# Reading a Helical Groove: Changes to a Small Binder, One at a Time

A proline sits within a helix on this target, an unusual place for a residue that cannot supply the usual backbone hydrogen bond. Around it lie small and greasy side chains, a few tyrosines and some exposed backbone. The target is a LAGLIDADG homing endonuclease from Polyporales, possibly just one domain of it. Homing endonucleases are enzymes that cut DNA at long, specific sites.

Target sequence: MILAQIYNKKRLINLEKSKFTLSDPLKAVLVGNILGDVYMIKLSAKANTRVVFRQGSINTEYLLYLYSLYQYFVATPPSISSITDKFIDKTRYNLSFTTLALPCFNQLYETFYVNGKKKKEYRLILLII

Starting binder, 91 residues: MSKYFEILEEYAENAEGIDEKVSEFLKDFLESTKDEGLSPKELAKEAIRRLKESGLSSGQKKLFLNYLRGFFAASGQDLKEIANIIKEVFQ

Here is the predicted structure of the unmutated complex.
């Protein structure tokens, strides 16, 4: 049983959250993902950061590959979500998984985000993908 | 130049802990291109050309492209350009 899965069954104290570390190899992969389809959530200055990995259903294999890399930080396996495109009245399906809110992600959040949004220079990449 | 070459070497070393075949591909690419004086854009195009011809899996190819995206950001290159190149590879 993965550590994040165990901790999802109960509320974590700060000491338990500090046991999660982001290795340099995984940090490098995460940086590239933040520049792409991945986004981070930090609800307040005192809150820890969650990472949301999301891919359209045509990229399911890649999302599952990412899950195999990051599952140590993830309590809930990937799930399907939908977004309705109001212009063409079509529903698109995404596969996603979300990490626990952990302090090991805070530094990257501060690097790439301001006021809950990716910094301008990094948001241009999202328009192309 | 030597600065962006060092960045790519760091990524190749980090990839060893993630996927050995992607790491080997990146290292072989770097060794074969290090003395050709290629710009970051030229390196990206050559890497993508070789990636398309490689035997890597779909996930491994996308992981490599993920490293390339990070390289462009770290080297101060135009992220739109690399995103356009990546988009064409998925065609």
């Amino acid at each position: 049983m993965i550590l994040a899965q165990i901790y999802n069954k109960k509320r974590l104290i700060n000491l338990e959250k500090s046991k999660f570390t982001l290795s340099d190899p995984l940090k490098a992969v995460l940086v590239g993902n933040i520049l792409g389809d991945v986004y981070m959530i930090k609800l307040s200055a005192k809150a820890n950061t969650r990472v949301v990995f999301r891919q359209g259903s045509i990229n399911t294999e890649y999302l599952l590959y990412l899950y195999s890399l990051y599952q140590y930080f993830v309590a809930t396996p990937p799930s399907i979500s939908s977004i309705t495109d109001k212009f063409i009245d079509k529903t698109r399906y995404n596969l996603s998984f979300t990490t626990l809110a952990l302090p090991c992600f805070n530094q990257l959040y501060e690097t790439f985000y301001v006021n809950g949004k990716k910094k301008k220079e990094y948001r241009l990449i999202l328009l192309i993908i | 130049m030597s600065k962006y070459f060092e960045i790519l070497e760091e990524y190749a070393e980090n990839a060893e802990g993630i996927d050995e075949k992607v790491s080997e591909f990146l290292k072989d690419f770097l060794e074969s291109t290090k003395d050709e004086g290629l710009s970051p854009k030229e390196l990206a195009k050559e890497a993508i050309r070789r990636l398309k011809e490689s035997g890597l899996s779909s996930g491994q190819k996308k992981l490599f492209l993920n490293y390339l995206r990070g390289f462009f950001a770290a080297s101060g290159q135009d992220l739109k350009e690399i995103a356009n190149i990546i988009k064409e590879v998925f065609q």

Structures and outcomes alike are computed, not measured: each verdict on binding rests on a model's estimate of the interface.

The proline is the target's Pro25. In the starting model, the binder's helix 1 meets it through Asn14 and Ile18, while Asp19 hydrogen-bonds to the target's Tyr65. Helix 4 supplies Lys62, Leu63, Asn66, Tyr67 and Arg69, and helix 5 adds lighter contacts near the target's Ile125 and Ile128.

Each candidate carries one change to the reference, the best design so far. A change predicted to improve binding joins the reference; any other is dropped.

## Candidate 1: Arg69 to Lys

Q: Arg69, on the binder's helix 4, hydrogen-bonds through its side chain to the backbone of the target's Gly32 and packs against Leu35. After Arg69 to Lys, how well is this binder predicted to bind?

A: Probably less well than before. The model finds no placement for Lys69 that it trusts. Lysine keeps the positive charge, so charge alone probably isn't enough; arginine's broader hydrogen-bonding group may matter.

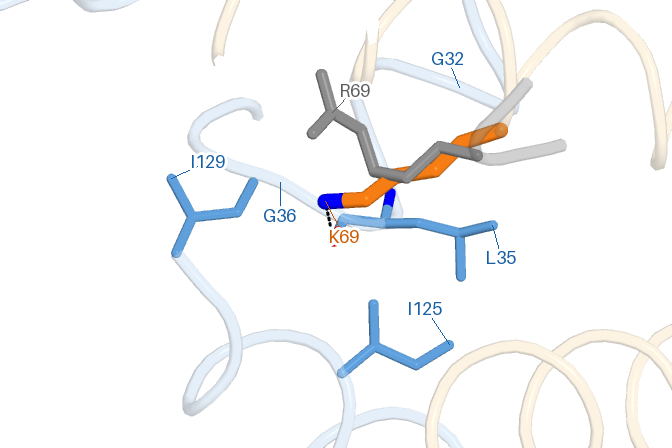
Close-up of Arg69 to Lys, old side chain gray, new one orange and target residues blue, including Gly32, Leu35 and Gly36. The close-ups each come from a single predicted structure, whose polar contacts are dashed; some don't hold up in repeat predictions, and the text doesn't count them.

## Candidate 2: Leu63 to Glu

Q: Leu63, on helix 4, packs against the target's Val29 and Tyr65. I only have budget for variants predicted to improve binding. Does Leu63 to Glu qualify?

A: It doesn't; predicted binding goes down. No reliable position emerges for Glu63. A likely reason is that a charged side chain is a poor substitute for a greasy one beside valine and a tyrosine ring.

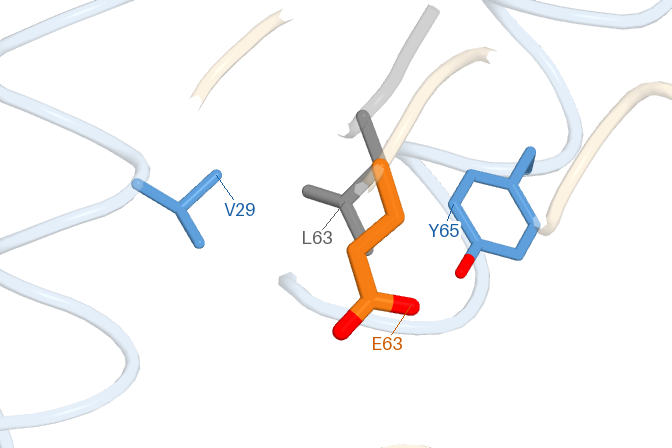
Close-up of Leu63 to Glu, laid onto the earlier design's pose, with the target's Val29 and Tyr65.

## Candidate 3: Ile18 to Arg

Q: Ile18, on helix 1, touches the target's Pro25, Leu26, Val29 and Leu69. We are deciding which designs to keep: should the Ile18 to Arg variant be expected to bind worse than the reference?

A: Yes, worse than the reference, by prediction. The model leaves Arg18 without a dependable pose. All four old partners are nonpolar, so a long, charged side chain probably fits poorly among them.

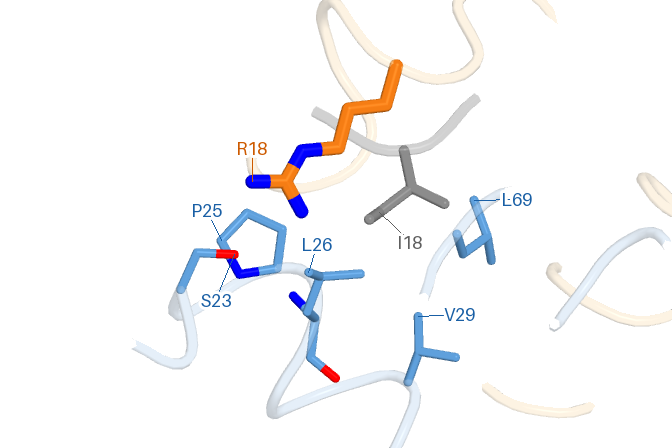
Close-up of Ile18 to Arg, laid onto the earlier design's pose, with the target's Pro25, Leu26, Val29 and Leu69.

## Candidate 4: Arg69 to Gln

Q: Back to Arg69, which bonds to the backbone of the target's Gly32 and packs on Leu35. Tell me whether Arg69 to Gln is predicted to affect how the binder binds.

A: It seems to: predicted binding weakens. Gln69 has no well-defined place in the model. Glutamine is polar but shorter and uncharged, and probably cannot replace what arginine offers here.

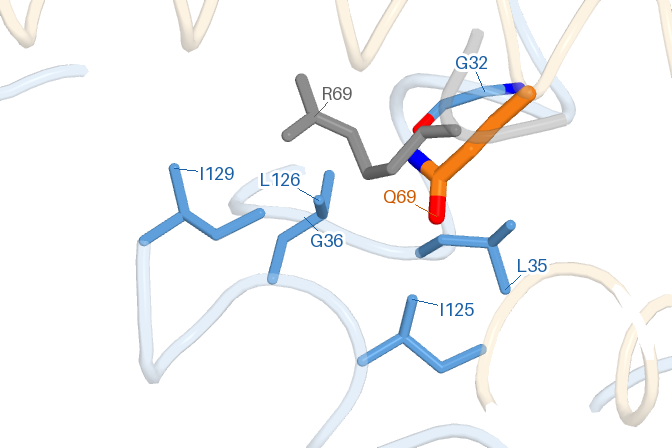
Close-up of Arg69 to Gln, with the target's Gly32, Leu35, Gly36 and Ile125 among the residues drawn.

## Candidate 5: Arg69 to His

Q: The same arginine, with the same contacts to the target's Gly32 and Leu35, now becomes a ring. Can you tell me whether Arg69 to His is predicted to improve or worsen binding?

A: Worsen it. The pose of His69 is too uncertain to read contacts from. Histidine can hydrogen-bond, but its compact ring likely lacks arginine's reach.

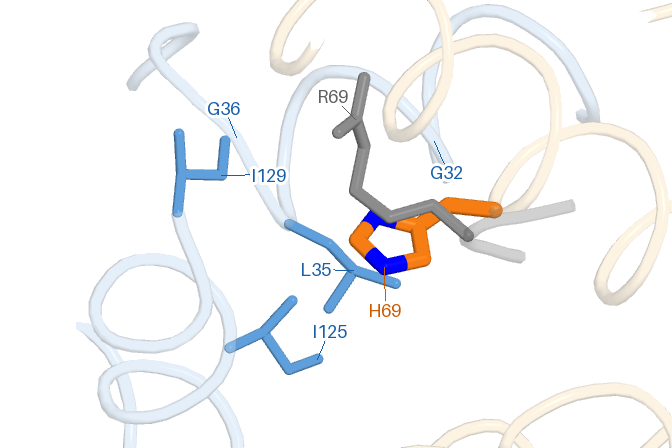
Close-up of Arg69 to His, with the target's Gly32, Leu35 and Gly36 among the residues drawn.

## Candidate 6: Asn14 to Arg

Q: Asn14, on helix 1, packs against the target's Pro25. After Asn14 to Arg, how well is this binder predicted to bind?

A: Probably better than before, so Arg14 joins the reference. The new side chain trades Pro25 for the target's Asp24 and Ala28, and the binder's Ala73 now meets Ile125. Positive arginine near negative Asp24 is a plausible source of the gain.

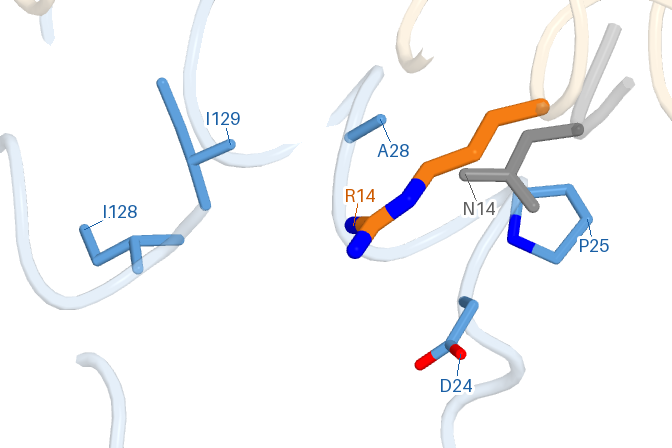
Close-up of Asn14 to Arg, with the target's Asp24, Pro25 and Ala28 among the residues drawn.

## Candidate 7: Asn66 to Tyr

Q: Asn66, on helix 4, hydrogen-bonds through its side chain to the backbone of the target's Val29 and Asn33, and packs on Gly32 and Asn33. I only have budget for predicted improvements. Does Asn66 to Tyr qualify?

A: It doesn't; predicted binding drops sharply. The model cannot place Tyr66 with confidence. A bulky ring probably suits this close-fitting, polar spot badly.

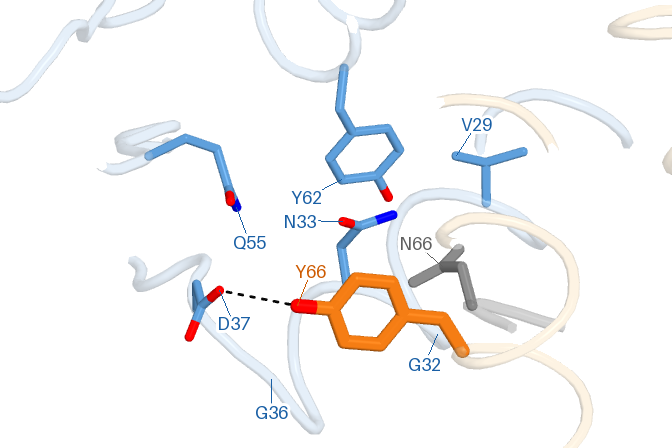
Close-up of Asn66 to Tyr, with the target's Val29, Gly32 and Asn33 among the residues drawn.

## Candidate 8: Arg69 to Glu

Q: In the current reference, Arg69 still bonds to the backbone of the target's Gly32 and packs on Leu35 and Gly36. Should we expect the Arg69 to Glu variant to bind worse than the reference?

A: Yes, much worse, by prediction. Glu69 gets no trustworthy pose. The change reverses the charge and shortens the side chain, which probably removes arginine's useful features together.

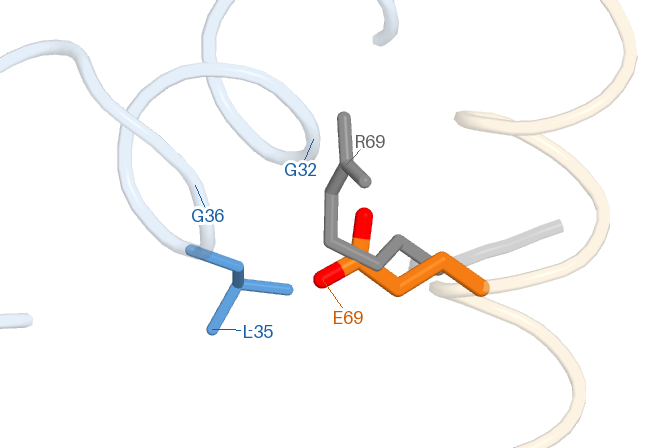
Close-up of Arg69 to Glu, laid onto the earlier design's pose, with the target's Gly32, Leu35 and Gly36.

## Candidate 9: Ala73 to Phe

Q: Ala73, further along helix 4, packs against the target's Leu35 and Ile125. Tell me whether Ala73 to Phe is predicted to affect how the binder binds.

A: It seems to: predicted binding weakens greatly. No firm pose is available for Phe73. Phenylalanine is greasy enough for these neighbors, so its size is the likelier problem.

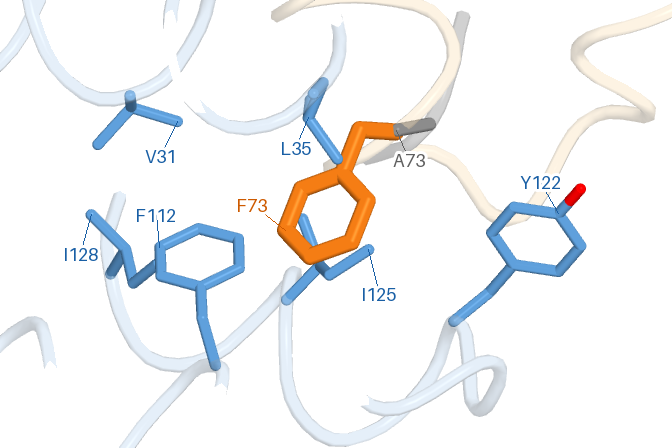
Close-up of Ala73 to Phe, laid onto the earlier design's pose, with the target's Leu35, Tyr122 and Ile125 among the residues drawn.

## Candidate 10: Gly70 to Met

Q: Gly70, on helix 4, only grazes the target's Leu35. Can you tell me whether Gly70 to Met is predicted to improve or worsen binding?

A: Improve it, so Met70 joins Arg14 in the reference. Met70 packs against the target's Ala28, Val31 and Gly32, though Tyr67 loses Ala28 and Ala73 loses Ile125. The added nonpolar surface probably outweighs those losses.

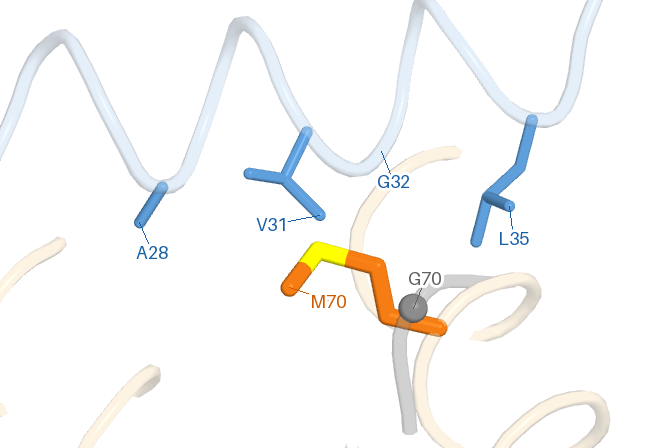
Close-up of Gly70 to Met, with the target's Ala28, Val31, Gly32 and Leu35.

## Candidate 11: Asp19 to Tyr

Q: Asp19, in the loop after helix 1, hydrogen-bonds to the target's Tyr65. After Asp19 to Tyr, how well is this binder predicted to bind?

A: Probably far less well than before. Where Tyr19 goes remains unclear in the model. Swapping a small, charged side chain for a large aromatic one likely disrupts the pairing with Tyr65.

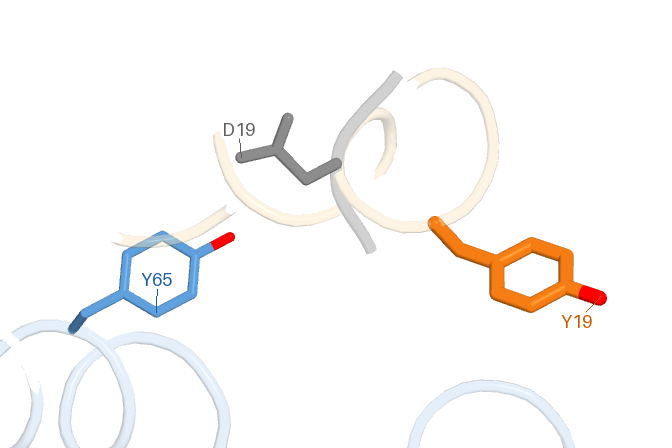
Close-up of Asp19 to Tyr, laid onto the earlier design's pose, with the target's Tyr65.

## Candidate 12: Gly76 to Tyr

Q: Gly76, in the loop between helices 4 and 5, comes only just within reach of the target's Arg123. I only have budget for predicted improvements. Does Gly76 to Tyr qualify?

A: It doesn't; predicted binding goes down. Tyr76 packs on the target's Ile128, Tyr67 regains Ala28 and Ala73 regains Ile125, but Met70 loses Gly32 and the whole pose shifts. Contacts alone don't explain the result; accommodating the bulky ring may carry a cost.

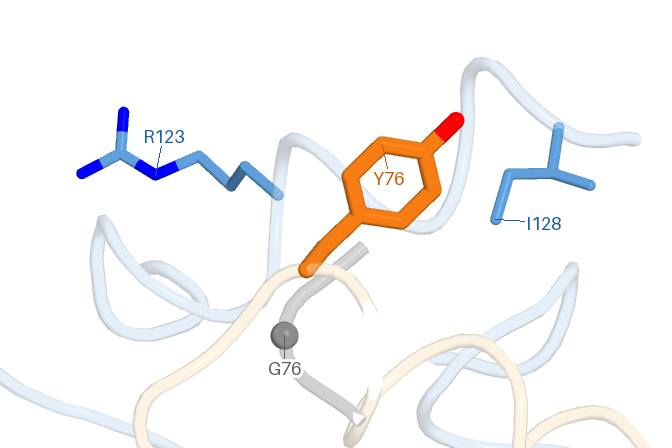
Close-up of Gly76 to Tyr, with the target's Arg123 and Ile128.

## Candidate 13: Gly17 to Ile

Q: Gly17, near the end of helix 1, lightly brushes the target's Pro25. Should we expect the Gly17 to Ile variant to bind worse than the reference?

A: Yes, worse than the reference, by prediction. Yet Ile17 packs more fully on Pro25, so the contacts don't account for the decline. Perhaps glycine's flexibility is useful here.

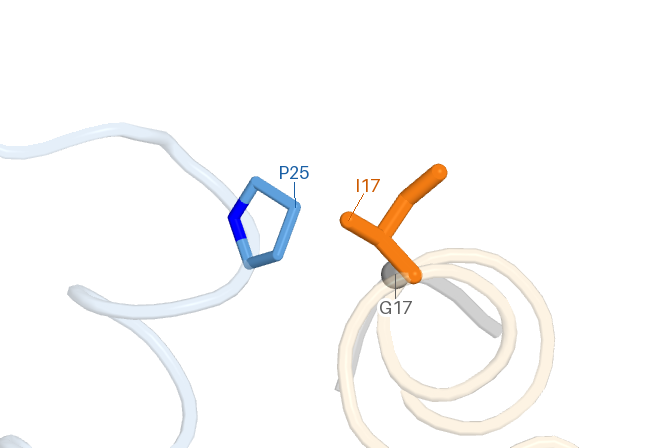
Close-up of Gly17 to Ile, with the target's Pro25.

## Candidate 14: Gly59 to Ala

Q: The binder's Gly59, on helix 4, makes slight contact with the target's Glu61, Tyr62 and Tyr65. Tell me whether Gly59 to Ala is predicted to affect how the binder binds.

A: It seems to: predicted binding improves by a large margin, and Ala59 joins Arg14 and Met70 in the reference. It packs properly against the same three residues. The extra methyl group probably fills space without crowding them.

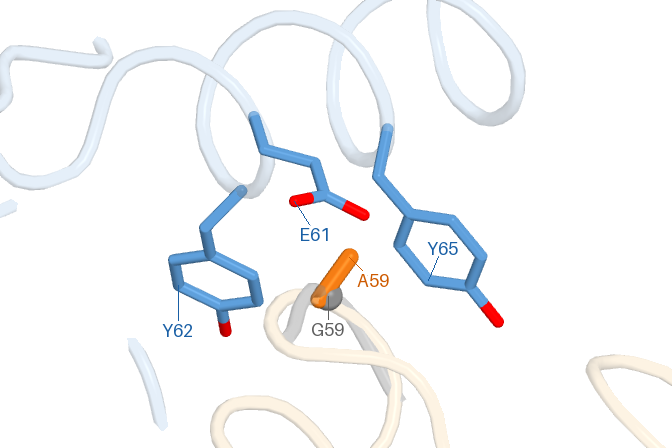
Close-up of Gly59 to Ala, with the target's Glu61, Tyr62 and Tyr65.

## Candidate 15: Met70 to Arg

Q: Met70 packs against the target's Ala28, Val31 and Gly32. Can you tell me whether Met70 to Arg is predicted to improve or worsen binding?

A: Worsen it. Arg70's side chain hydrogen-bonds to the backbone of the target's Ala28 and Ile129 and still packs on Val31 and Gly32. Elsewhere, Asn66 loses a hydrogen bond to Asn33, and Leu79 loses Tyr122. The new polar contacts probably don't repay the lost nonpolar fit.

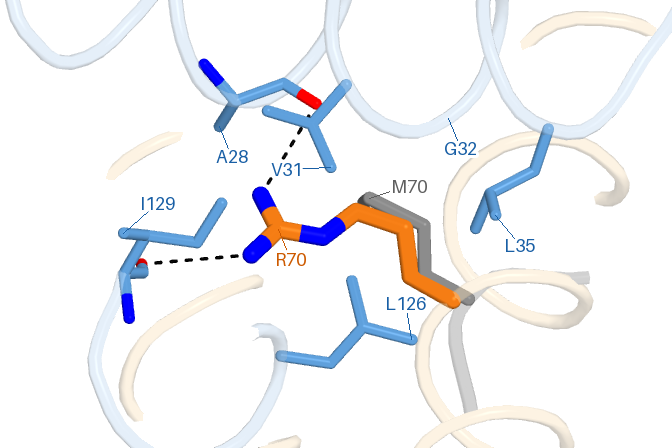
Close-up of Met70 to Arg, with the target's Ala28, Val31, Gly32 and Ile129 among the residues drawn.

## Candidate 16: Ala73 to Val

Q: Ala73 now makes only marginal contact with the target's Leu35, Arg123 and Leu126. After Ala73 to Val, how well is this binder predicted to bind?

A: Probably about as well as before, so the reference keeps alanine. Val73 packs on Leu35 and Tyr122, while Leu79 gives up its own contact with Tyr122. The gain and loss may roughly cancel.

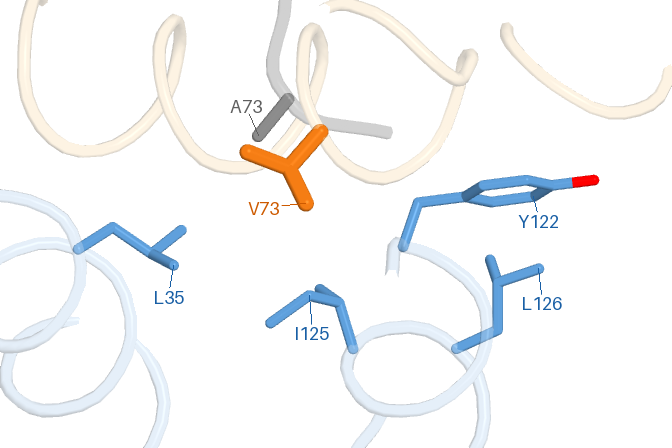
Close-up of Ala73 to Val, with the target's Leu35, Tyr122, Ile125 and Leu126.

## Candidate 17: Leu63 to Ile

Q: Leu63 packs against the target's Val29 and Tyr65. I only have budget for predicted improvements. Does Leu63 to Ile qualify?

A: It doesn't; predicted binding falls steeply. Ile63 keeps Tyr65 and gains Tyr62 but loses Val29. Ile7 also loses Leu127, Asn66 its bond to the backbone of Asn33, and Arg69 its contact with Gly36. Both side chains are equally greasy, so shape probably matters.

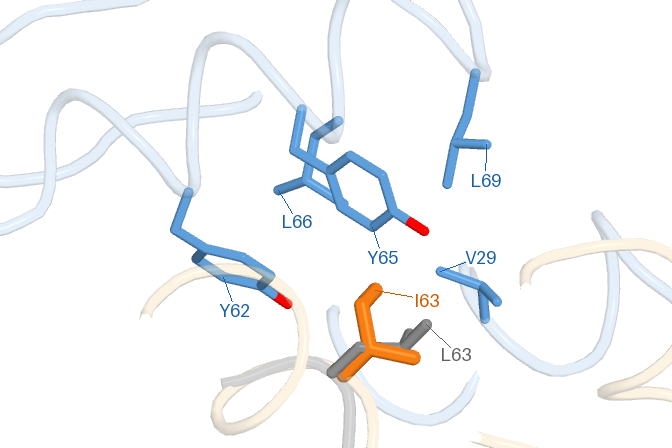
Close-up of Leu63 to Ile, with the target's Val29, Tyr62 and Tyr65 among the residues drawn.

## The best design and what this target wants

The best design carries Asn14 to Arg, Gly70 to Met and Gly59 to Ala, and is predicted to bind far better than the start.

Final binder: MSKYFEILEEYAERAEGIDEKVSEFLKDFLESTKDEGLSPKELAKEAIRRLKESGLSSAQKKLFLNYLRMFFAASGQDLKEIANIIKEVFQ

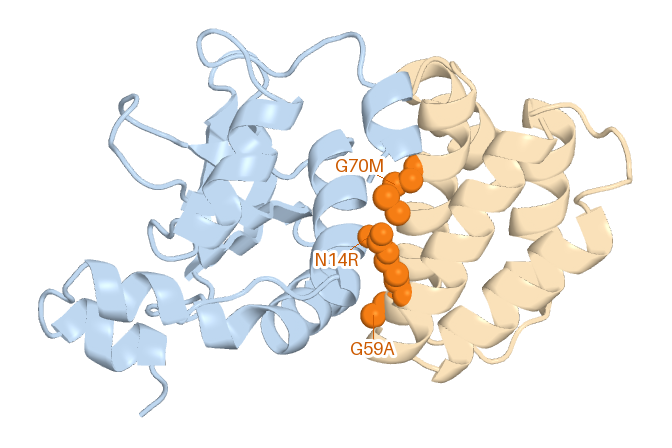
The whole final complex, target pale blue and binder pale orange, with the side chains that differ from the start as orange spheres.

The predictions favor a binder whose helix 4 lies close to the target. Position 69 favors arginine, reaching the backbone of the target's Gly32; lysine, glutamine, histidine and glutamate all fare worse. Position 66 favors asparagine over tyrosine, and position 63 favors leucine over both glutamate and the similar isoleucine. At 70, methionine is preferred to glycine, and arginine does not match it. Small alanine helps at 59, beside the target's two tyrosines. At 73, alanine and valine look equivalent, while phenylalanine looks far too large.

On helix 1, the predictions favor greasy isoleucine at 18 and arginine at 14, near the target's Asp24. The neighboring loop favors aspartate at 19, facing Tyr65. Glycine is preferred at 17 and 76, though the reasons are less clear.

What to avoid, then, is charge in the greasy patches, bulk where the fit is close, and the assumption that an added contact means better binding. Several of these positions were tested with only one replacement, so their lessons remain tentative.